# Editing a minibinder against a DUF4265 domain-containing protein

The target is a bacterial DUF4265 domain-containing protein.

Target sequence: MSEKLFFELDVEDGYPPVAEESLWVEKLDNSLLRIDNIPFYTKEVSLGDIVSYTIKDGVYYFNSIVKHSDNSTIRVVFLNKTVDIDEIYRSMEKCGCEIEKMSTTFWALSVKTLSDFEKITFKLEELESQLILDFELGKLSFEVEKSLPNT

Starting binder sequence: QSEEEAIRAFRIRRLRRLKRRYREAKRNGETSEARMLLHLIRRLMRQLREEGGEDDDDIFDFDFDDQ

Predicted structure:
Amino acid sequence: MSEKLFFELDVEDGYPPVAEESLWVEKLDNSLLRIDNIPFYTKEVSLGDIVSYTIKDGVYYFNSIVKHSDNSTIRVVFLNKTVDIDEIYRSMEKCGCEIEKMSTTFWALSVKTLSDFEKITFKLEELESQLILDFELGKLSFEVEKSLPNT
Amino acid sequence: QSEEEAIRAFRIRRLRRLKRRYREAKRNGETSEARMLLHLIRRLMRQLREEGGEDDDDIFDFDFDDQ
Repeated sequence: MSEKLFFELDVEDGYPPVAEESLWVEKLDNSLLRIDNIPFYTKEVSLGDIVSYTIKDGVYYFNSIVKHSDNSTIRVVFLNKTVDIDEIYRSMEKCGCEIEKMSTTFWALSVKTLSDFEKITFKLEELESQLILDFELGKLSFEVEKSLPNT
Repeated sequence: QSEEEAIRAFRIRRLRRLKRRYREAKRNGETSEARMLLHLIRRLMRQLREEGGEDDDDIFDFDFDDQ
């Protein structure tokens, strides 16, 4: 049975555009929740993370991560709408990411492995250099974080 | 240093494209895109100011009260 878990967001200068984000979760036998969709705004979790929660007025709120998944989250907004966006979507899926669309031009990506993350970010950096899209990193897996330059 | 100048030049081109896309998103009622784009614009403007570049005063002339 699908449930919603709510995340309080740190809004600064009107962004994120909402004070809370809800994510679908799967209830686990030990009173824990597994994140079951890709976040668009929160940087606290990624798809597949196992988390604890509190209850306020019958609503589940995020408390802490209990077990980190291997997934990393990326957010994408398209700058050039005249390109073949559907072809880019298919190209990204072939590189091993899962994609959820808020709209045709605003996406959240989940990437499971360091190898796939490197392929995906290489393609995103190429498209960014062509001013086709821009992207922002969300919560990264431990392995991906270790791989990034410490500058 | 010419690599740093090329990176800054690209960031300025990117900022101009972000501003154009933001205005389009506002006209078309693409609210989620507009908010994300404005966030990216603010972040890039801060980055450009911290670099201490001169000459492009109009890149920092952006109307944020258009909500």

Every structure here, and every gain, loss or tie in binding, was computed rather than measured.

## Leucine 18 to valine, glutamate 24 to methionine, glutamate 33 to phenylalanine, arginine 42 to lysine

With these binder edits, predicted binding was far weaker than for the starting design, the first incumbent. The model could not place the variant reliably. Originally, Leu18 lay against the target's Leu79, Glu24 grazed its Lys81, and Arg42 hydrogen-bonded to its Asp13 backbone. Glu33 hydrogen-bonded to the target's Ser103 and Thr105, which phenylalanine's side chain cannot do, though any of the edits could have contributed.

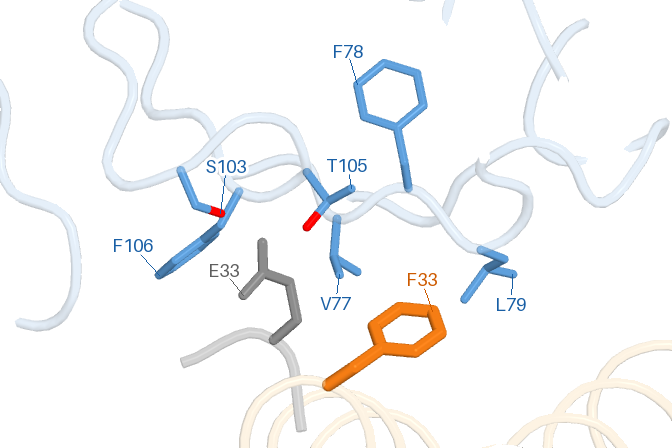
Glutamate 33 to phenylalanine near Ser103, Thr105 and Phe106, with the old side chain gray, the new one orange and target residues blue. These views use one predicted model apiece and draw its polar contacts as dashes; the discussion ignores those that don't recur across predictions.

## Leucine 40 to lysine

This edit was predicted to weaken binding, and the binder's position became uncertain. Leu40, on the second helix, had rested against the target's Asp134. Lysine might seem a natural partner for aspartate, but the binder's Arg14 already paired with it. Another positive charge may have been a poor trade for leucine's nonpolar packing.

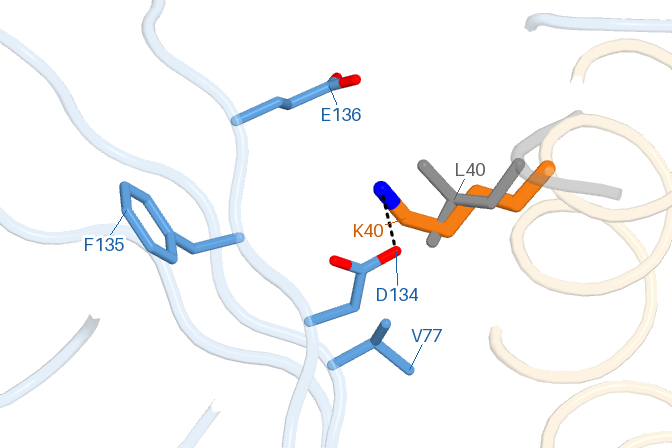
Leucine 40 to lysine, with the target's Val77, Asp134 and Glu136.

## Phenylalanine 10 to glutamate, methionine 36 to isoleucine

Computed binding went down sharply, leaving no trustworthy complex. Phe10, on the first helix, had covered the target's Ser129 and Leu131, while Met36 reached among its Tyr15, Val77, Phe106 and Glu136. Charge beside Leu131 could have been costly, as could isoleucine's shorter, branched shape.

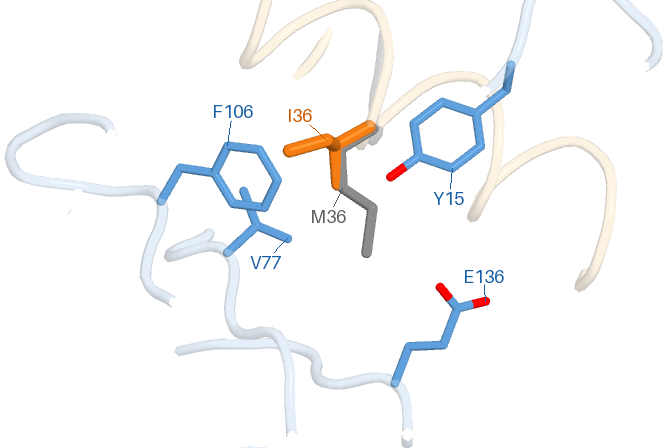
Methionine 36 to isoleucine, overlaid on the earlier design's pose, with the target's Tyr15, Val77, Phe106 and Glu136.

## Serine 32 to proline

The proline design was predicted to bind more tightly and became the incumbent. Like serine, Pro32 sat against the target's Met102 and Phe106, and neighboring Glu33 gained packing against the target's Thr105. Proline's nonpolar ring probably suited that greasy surface, and its rigidity may have steadied the start of the second helix.

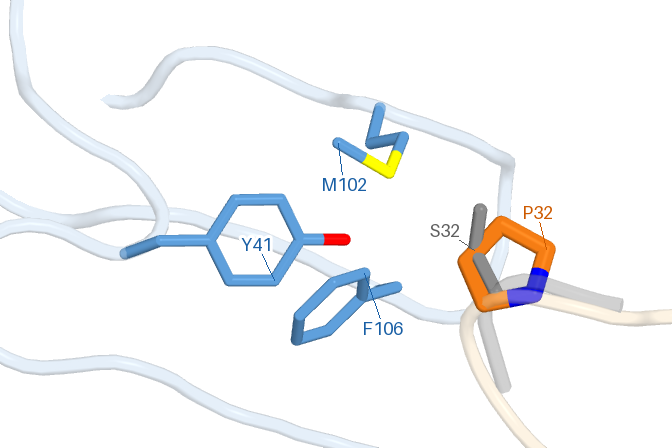
Serine 32 to proline, with the target's Tyr41, Met102 and Phe106.

## Leucine 18 to phenylalanine, arginine 42 to tyrosine

This design was much less likely to bind, by the model, which found no convincing arrangement for it. An aromatic ring may have been too bulky where Leu18 met the target's Leu79. Tyrosine may also have failed to replace Arg42's hydrogen bond to the target's Asp13 backbone.

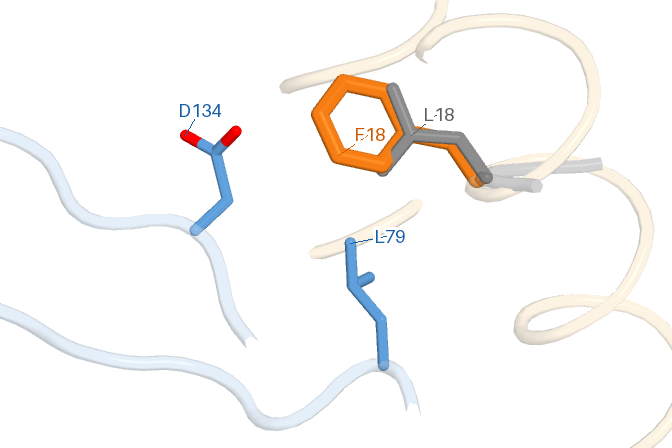
Leucine 18 to phenylalanine, with the target's Leu79 and Asp134.

## Methionine 36 to phenylalanine, glycine 53 to methionine

Predicted binding was stronger, and both edits were carried forward. Phe36 kept methionine's contacts with the target's Tyr15, Val77, Phe106 and Glu136 and also reached Arg75. The binder's Arg43 gained packing against Glu136, while Glu33 lost its packing against Thr105. Loop position 53 had no lasting target contact either way, so a ring filling the partly aromatic patch is the likelier explanation, although it was not tested alone.

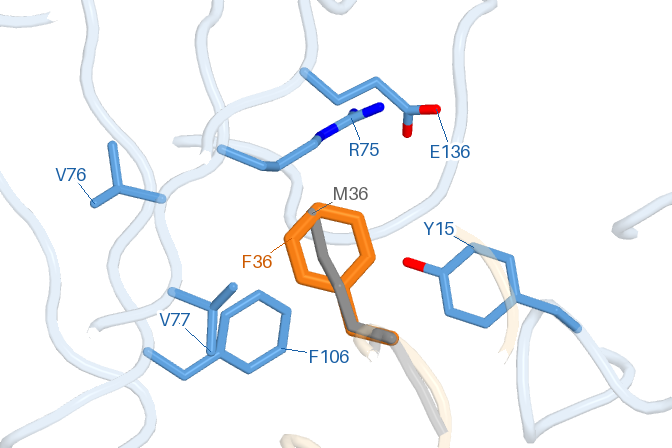
Methionine 36 to phenylalanine, with the target's Tyr15, Arg75, Val77, Phe106 and Glu136.

## Arginine 14 to isoleucine, leucine 37 to glycine

The pair was predicted to weaken binding greatly, and no dependable pose emerged. Arg14 had formed salt bridges with the target's Glu128 and Asp134, which isoleucine cannot make. Glycine removed the side chain that had covered the target's Val77, and it also tends to loosen helices. Either loss might have sufficed.

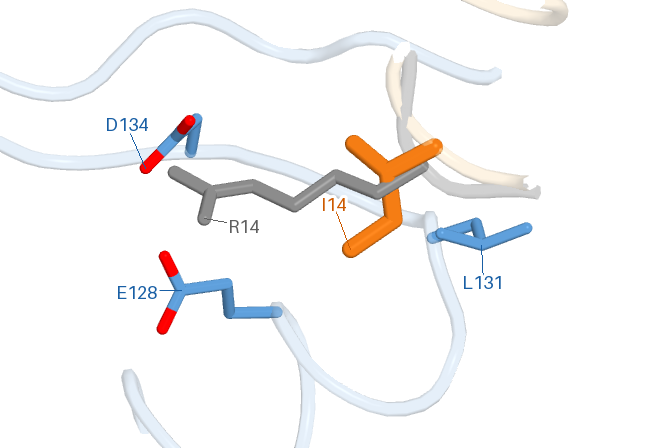
Arginine 14 to isoleucine, with the target's Glu128, Leu131 and Asp134.

## Glutamate 33 to tyrosine

On this edit alone, computed binding went down steeply and the model could no longer dock the binder with confidence. Glu33 had fitted against the target's Val77 and Phe106 while hydrogen-bonding to Ser103 and Thr105. Those hydroxyls apparently favored a carboxylate, and a large ring may not have fitted. That would also be consistent with the earlier design containing Phe33.

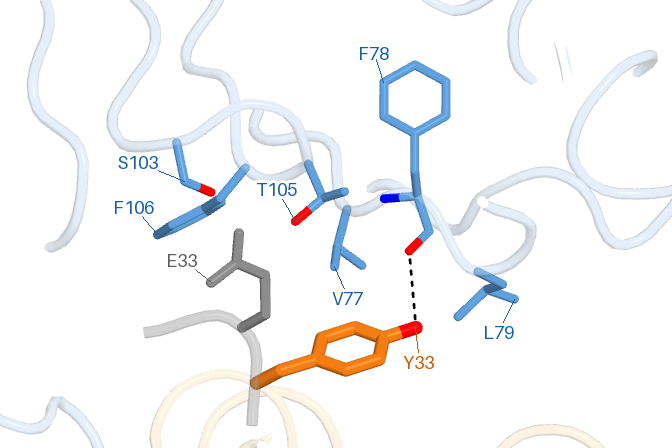
Glutamate 33 to tyrosine, with the target's Val77, Ser103, Thr105 and Phe106.

## Leucine 18 to lysine, leucine 37 to aspartate

The design was predicted to bind far more weakly, with its placement unresolved. The binder's leucines had covered the target's Leu79 and Val77, respectively. Burying a charge against such nonpolar residues costs it favorable contact with water, a plausible problem at both positions.

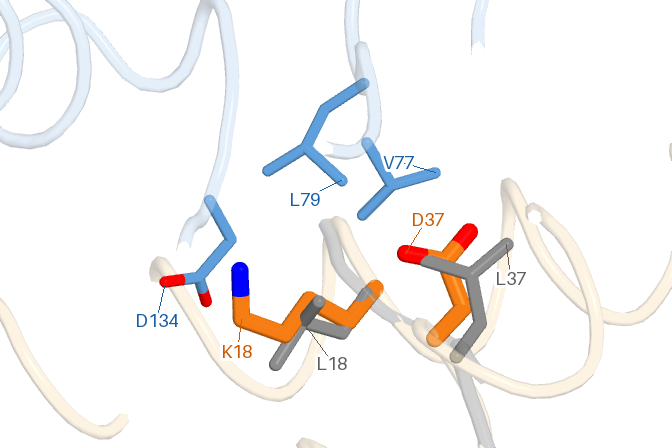
Leucine 18 to lysine and leucine 37 to aspartate, overlaid on the earlier design's pose, with the target's Val77, Leu79 and Asp134.

## Glutamate 3 to proline, arginine 17 to alanine

Computed binding went up, making this design the incumbent. Arg17 had touched the target's Leu79 and Leu131 and hydrogen-bonded to the Leu79 backbone, whereas Ala17 touched only Leu131. Position 3 made no regular contact before or after. The contacts did not explain the gain, though alanine may have spared the cost of confining a flexible, charged side chain.

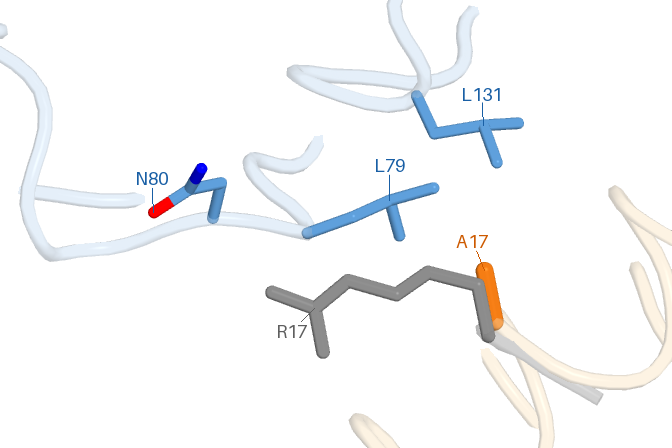
Arginine 17 to alanine, with the target's Leu79, Asn80 and Leu131.

## Phenylalanine 36 to alanine, arginine 43 to lysine

Predicted binding was weaker. Ala36 still touched the target's Tyr15 and Phe106 but no longer reached Arg75, Val77 or Glu136. Lys43 kept the salt bridge to Glu136 without arginine's packing, and the binder's Leu40 picked up contact there. Space left by the missing ring seemed the likelier cause.

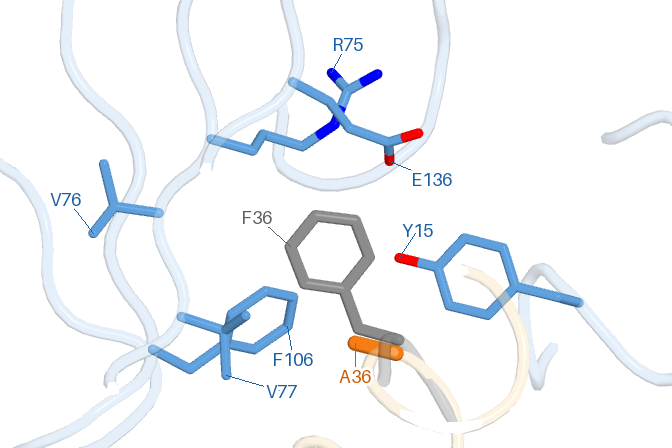
Phenylalanine 36 to alanine, with the target's Tyr15, Arg75, Val77, Phe106 and Glu136.

## Isoleucine 12 to valine, arginine 35 to alanine

Computed binding was about the same, so the incumbent stayed. Position 12 did not engage the target. Ala35 gave up arginine's hydrogen bond to the target's Gly14 backbone, kept contact with Pro17 and added Tyr15. The bond therefore looked dispensable, or was offset by the new packing.

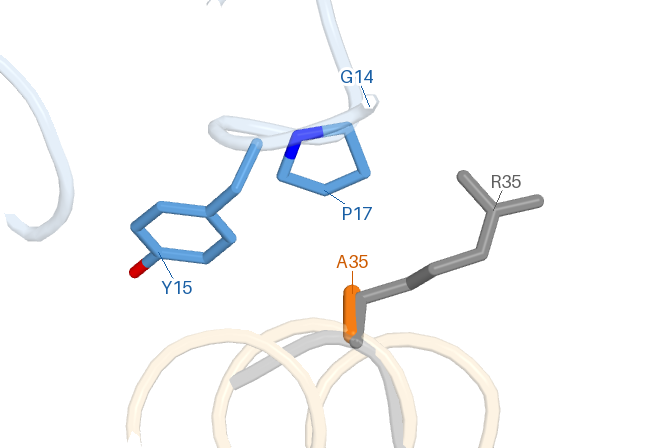
Arginine 35 to alanine, with the target's Gly14, Tyr15 and Pro17.

## Arginine 13 to threonine, arginine 35 to isoleucine, histidine 39 to isoleucine, arginine 42 to histidine

Together these left predicted binding essentially unchanged, and none was kept. Ile35 moved from the target's Gly14 and Pro17 to Val18 and Tyr41. Ile39 met the target's Pro16, giving up histidine's contact with Tyr15 and hydrogen bond to Glu136. Thr13 and His42 only brushed the target's Leu131 and Asp13, respectively, where the arginines had packed.

Elsewhere, the binder's Leu38 reached Tyr15 and Pro17 and its Pro32 backbone hydrogen-bonded to Tyr41, while Ala17 lost Leu131 and Phe36 lost Tyr15. Gains and losses apparently balanced.

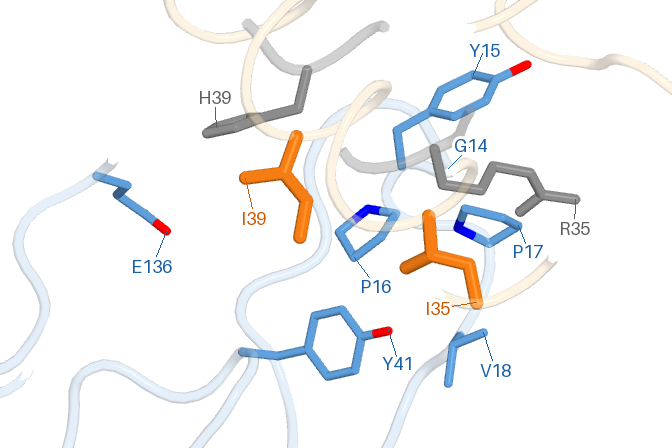
Arginine 35 to isoleucine and histidine 39 to isoleucine, with the target's Tyr15, Pro16, Val18, Tyr41 and Glu136.

## Phenylalanine 10 to tyrosine, leucine 37 to glutamate

The model rated this design far less likely to bind and could not settle on a pose. Tyrosine added only a hydroxyl to the ring lying against the target's Ser129 and Leu131. Glutamate put a charge where leucine had covered the target's Val77, which seemed the harsher change, though neither was isolated.

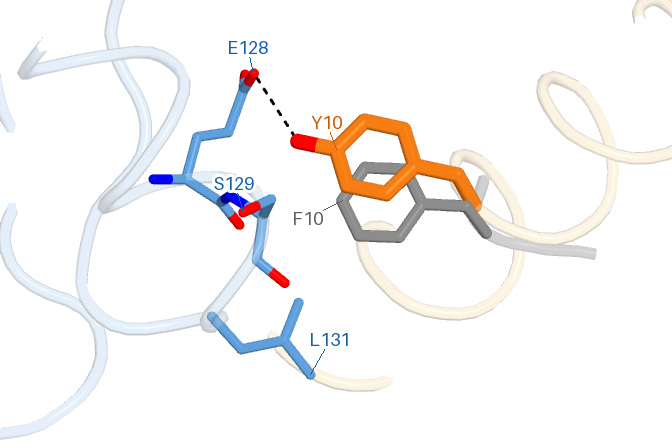
Phenylalanine 10 to tyrosine, with the target's Glu128, Ser129 and Leu131.

## Arginine 21 to lysine, glutamate 24 to asparagine, phenylalanine 36 to valine, arginine 43 to alanine

Predicted binding was much weaker, with no credible complex to inspect. Arg21 had hydrogen-bonded to the target's Thr105 and Phe78 backbone, an arrangement lysine might not reproduce, while Glu24 had only skimmed its Lys81. Valine offered less bulk than Phe36, and Ala43 could not form a salt bridge with the target's Glu136. Several losses may have added up.

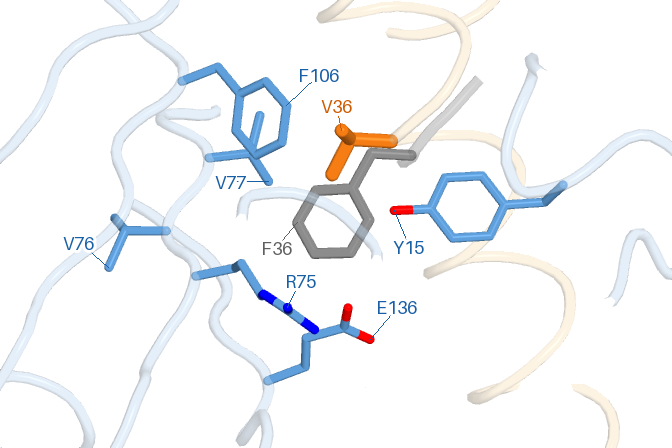
Phenylalanine 36 to valine, with the target's Tyr15, Arg75, Val77, Phe106 and Glu136.

## Glutamate 51 to methionine

Computed binding held roughly level, and the incumbent remained. Neither side chain, late in the second helix, made sustained contact with the target. The binder's Phe10 and Arg14 gained packing against the target's Glu128, without evident benefit.

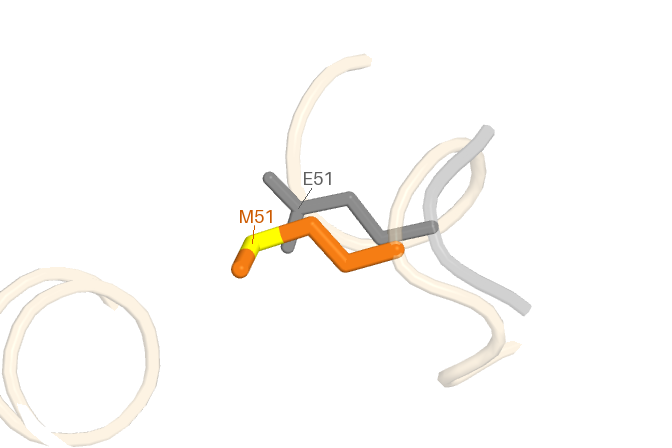
Glutamate 51 to methionine, with no target residue near enough to show.

## Arginine 8 to glutamine, glutamate 33 to aspartate, arginine 35 to alanine, leucine 38 to alanine

This combination was predicted to strengthen binding and became the incumbent. Asp33 kept the hydrogen bonds to the target's Ser103 and Thr105 but no longer pressed against Val77 and Phe106. Ala35 retained the target's Pro17 and lost the bond to Gly14. Positions 8 and 38 had no persistent contacts. A shorter carboxylate may have fitted better, but the credit could not be assigned to one edit.

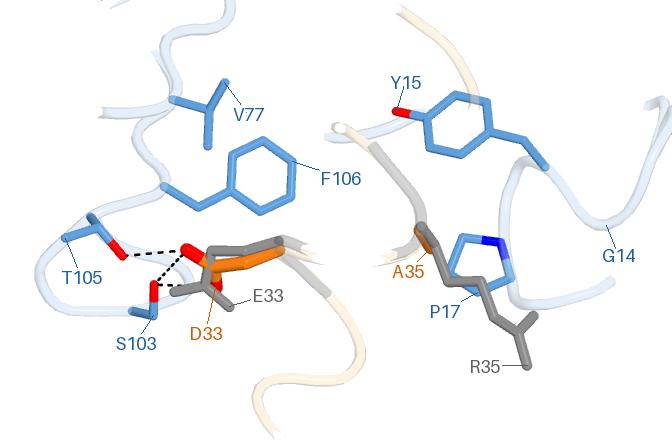
Glutamate 33 to aspartate and arginine 35 to alanine, with the target's Gly14, Pro17, Ser103 and Thr105.

## Arginine 43 to lysine

The edit made little difference to predicted binding and was not kept. Lysine preserved the salt bridge to the target's Glu136 and lost arginine's packing there, so either positive residue seemed adequate. This also pointed to Ala36 as the cause of the earlier drop when it accompanied Lys43.

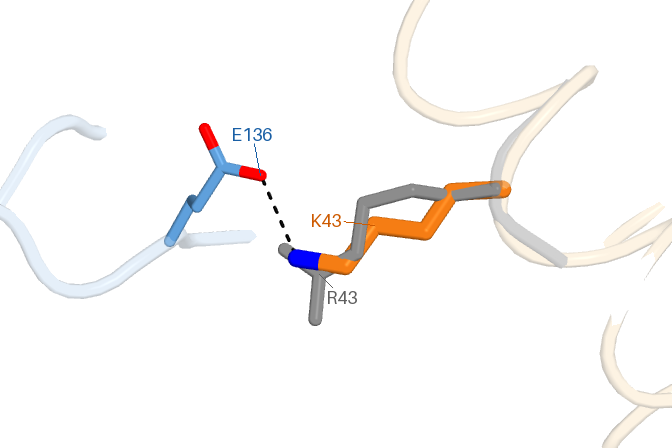
Arginine 43 to lysine, with the target's Glu136.

## What this target wants from a binder

The best design carried Pro3, Gln8, Ala17, Pro32, Asp33, Ala35, Phe36, Ala38 and Met53. It was predicted to bind far more tightly than the starting design, with a confidently modelled interface.

Final binder sequence: QSPEEAIQAFRIRRLRALKRRYREAKRNGETPDAAFLAHLIRRLMRQLREEGMEDDDDIFDFDFDDQ

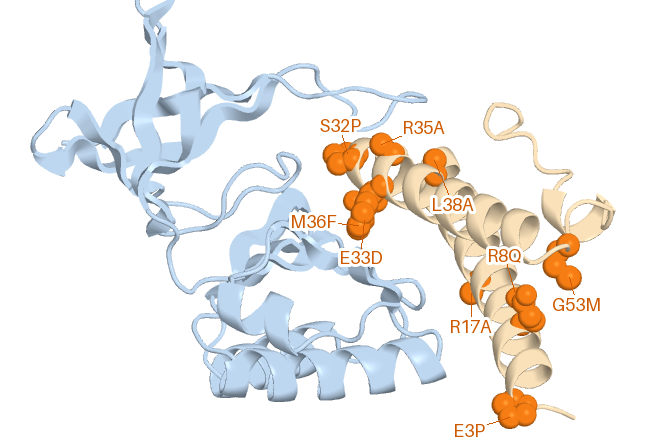
The final complex, with the target pale blue, the binder pale orange and side chains that differ from the start as orange spheres.

On the binder's second helix, the predictions favored proline at 32 against the target's Met102 and Phe106, a carboxylate at 33 for Ser103 and Thr105, and phenylalanine at 36 among Tyr15, Arg75, Val77 and Phe106. They also favored keeping leucine at 37 and 40, and accepted arginine or lysine at 43 opposite Glu136.

On the first helix, the favored designs kept Phe10 and Leu18 against the target's Leu131 and Leu79, Arg14 paired with Glu128 and Asp134, and Arg21 bonded to Thr105 and the Phe78 backbone. These binder positions were only edited alongside others, so their individual importance remained uncertain. Alanine was sufficient at 17 and 35.

The predictions argued most directly against tyrosine at 33 and lysine at 40. From combined edits, they also discouraged small or beta-branched residues at 36, charge at 10, 18 or 37, and glycine at 37.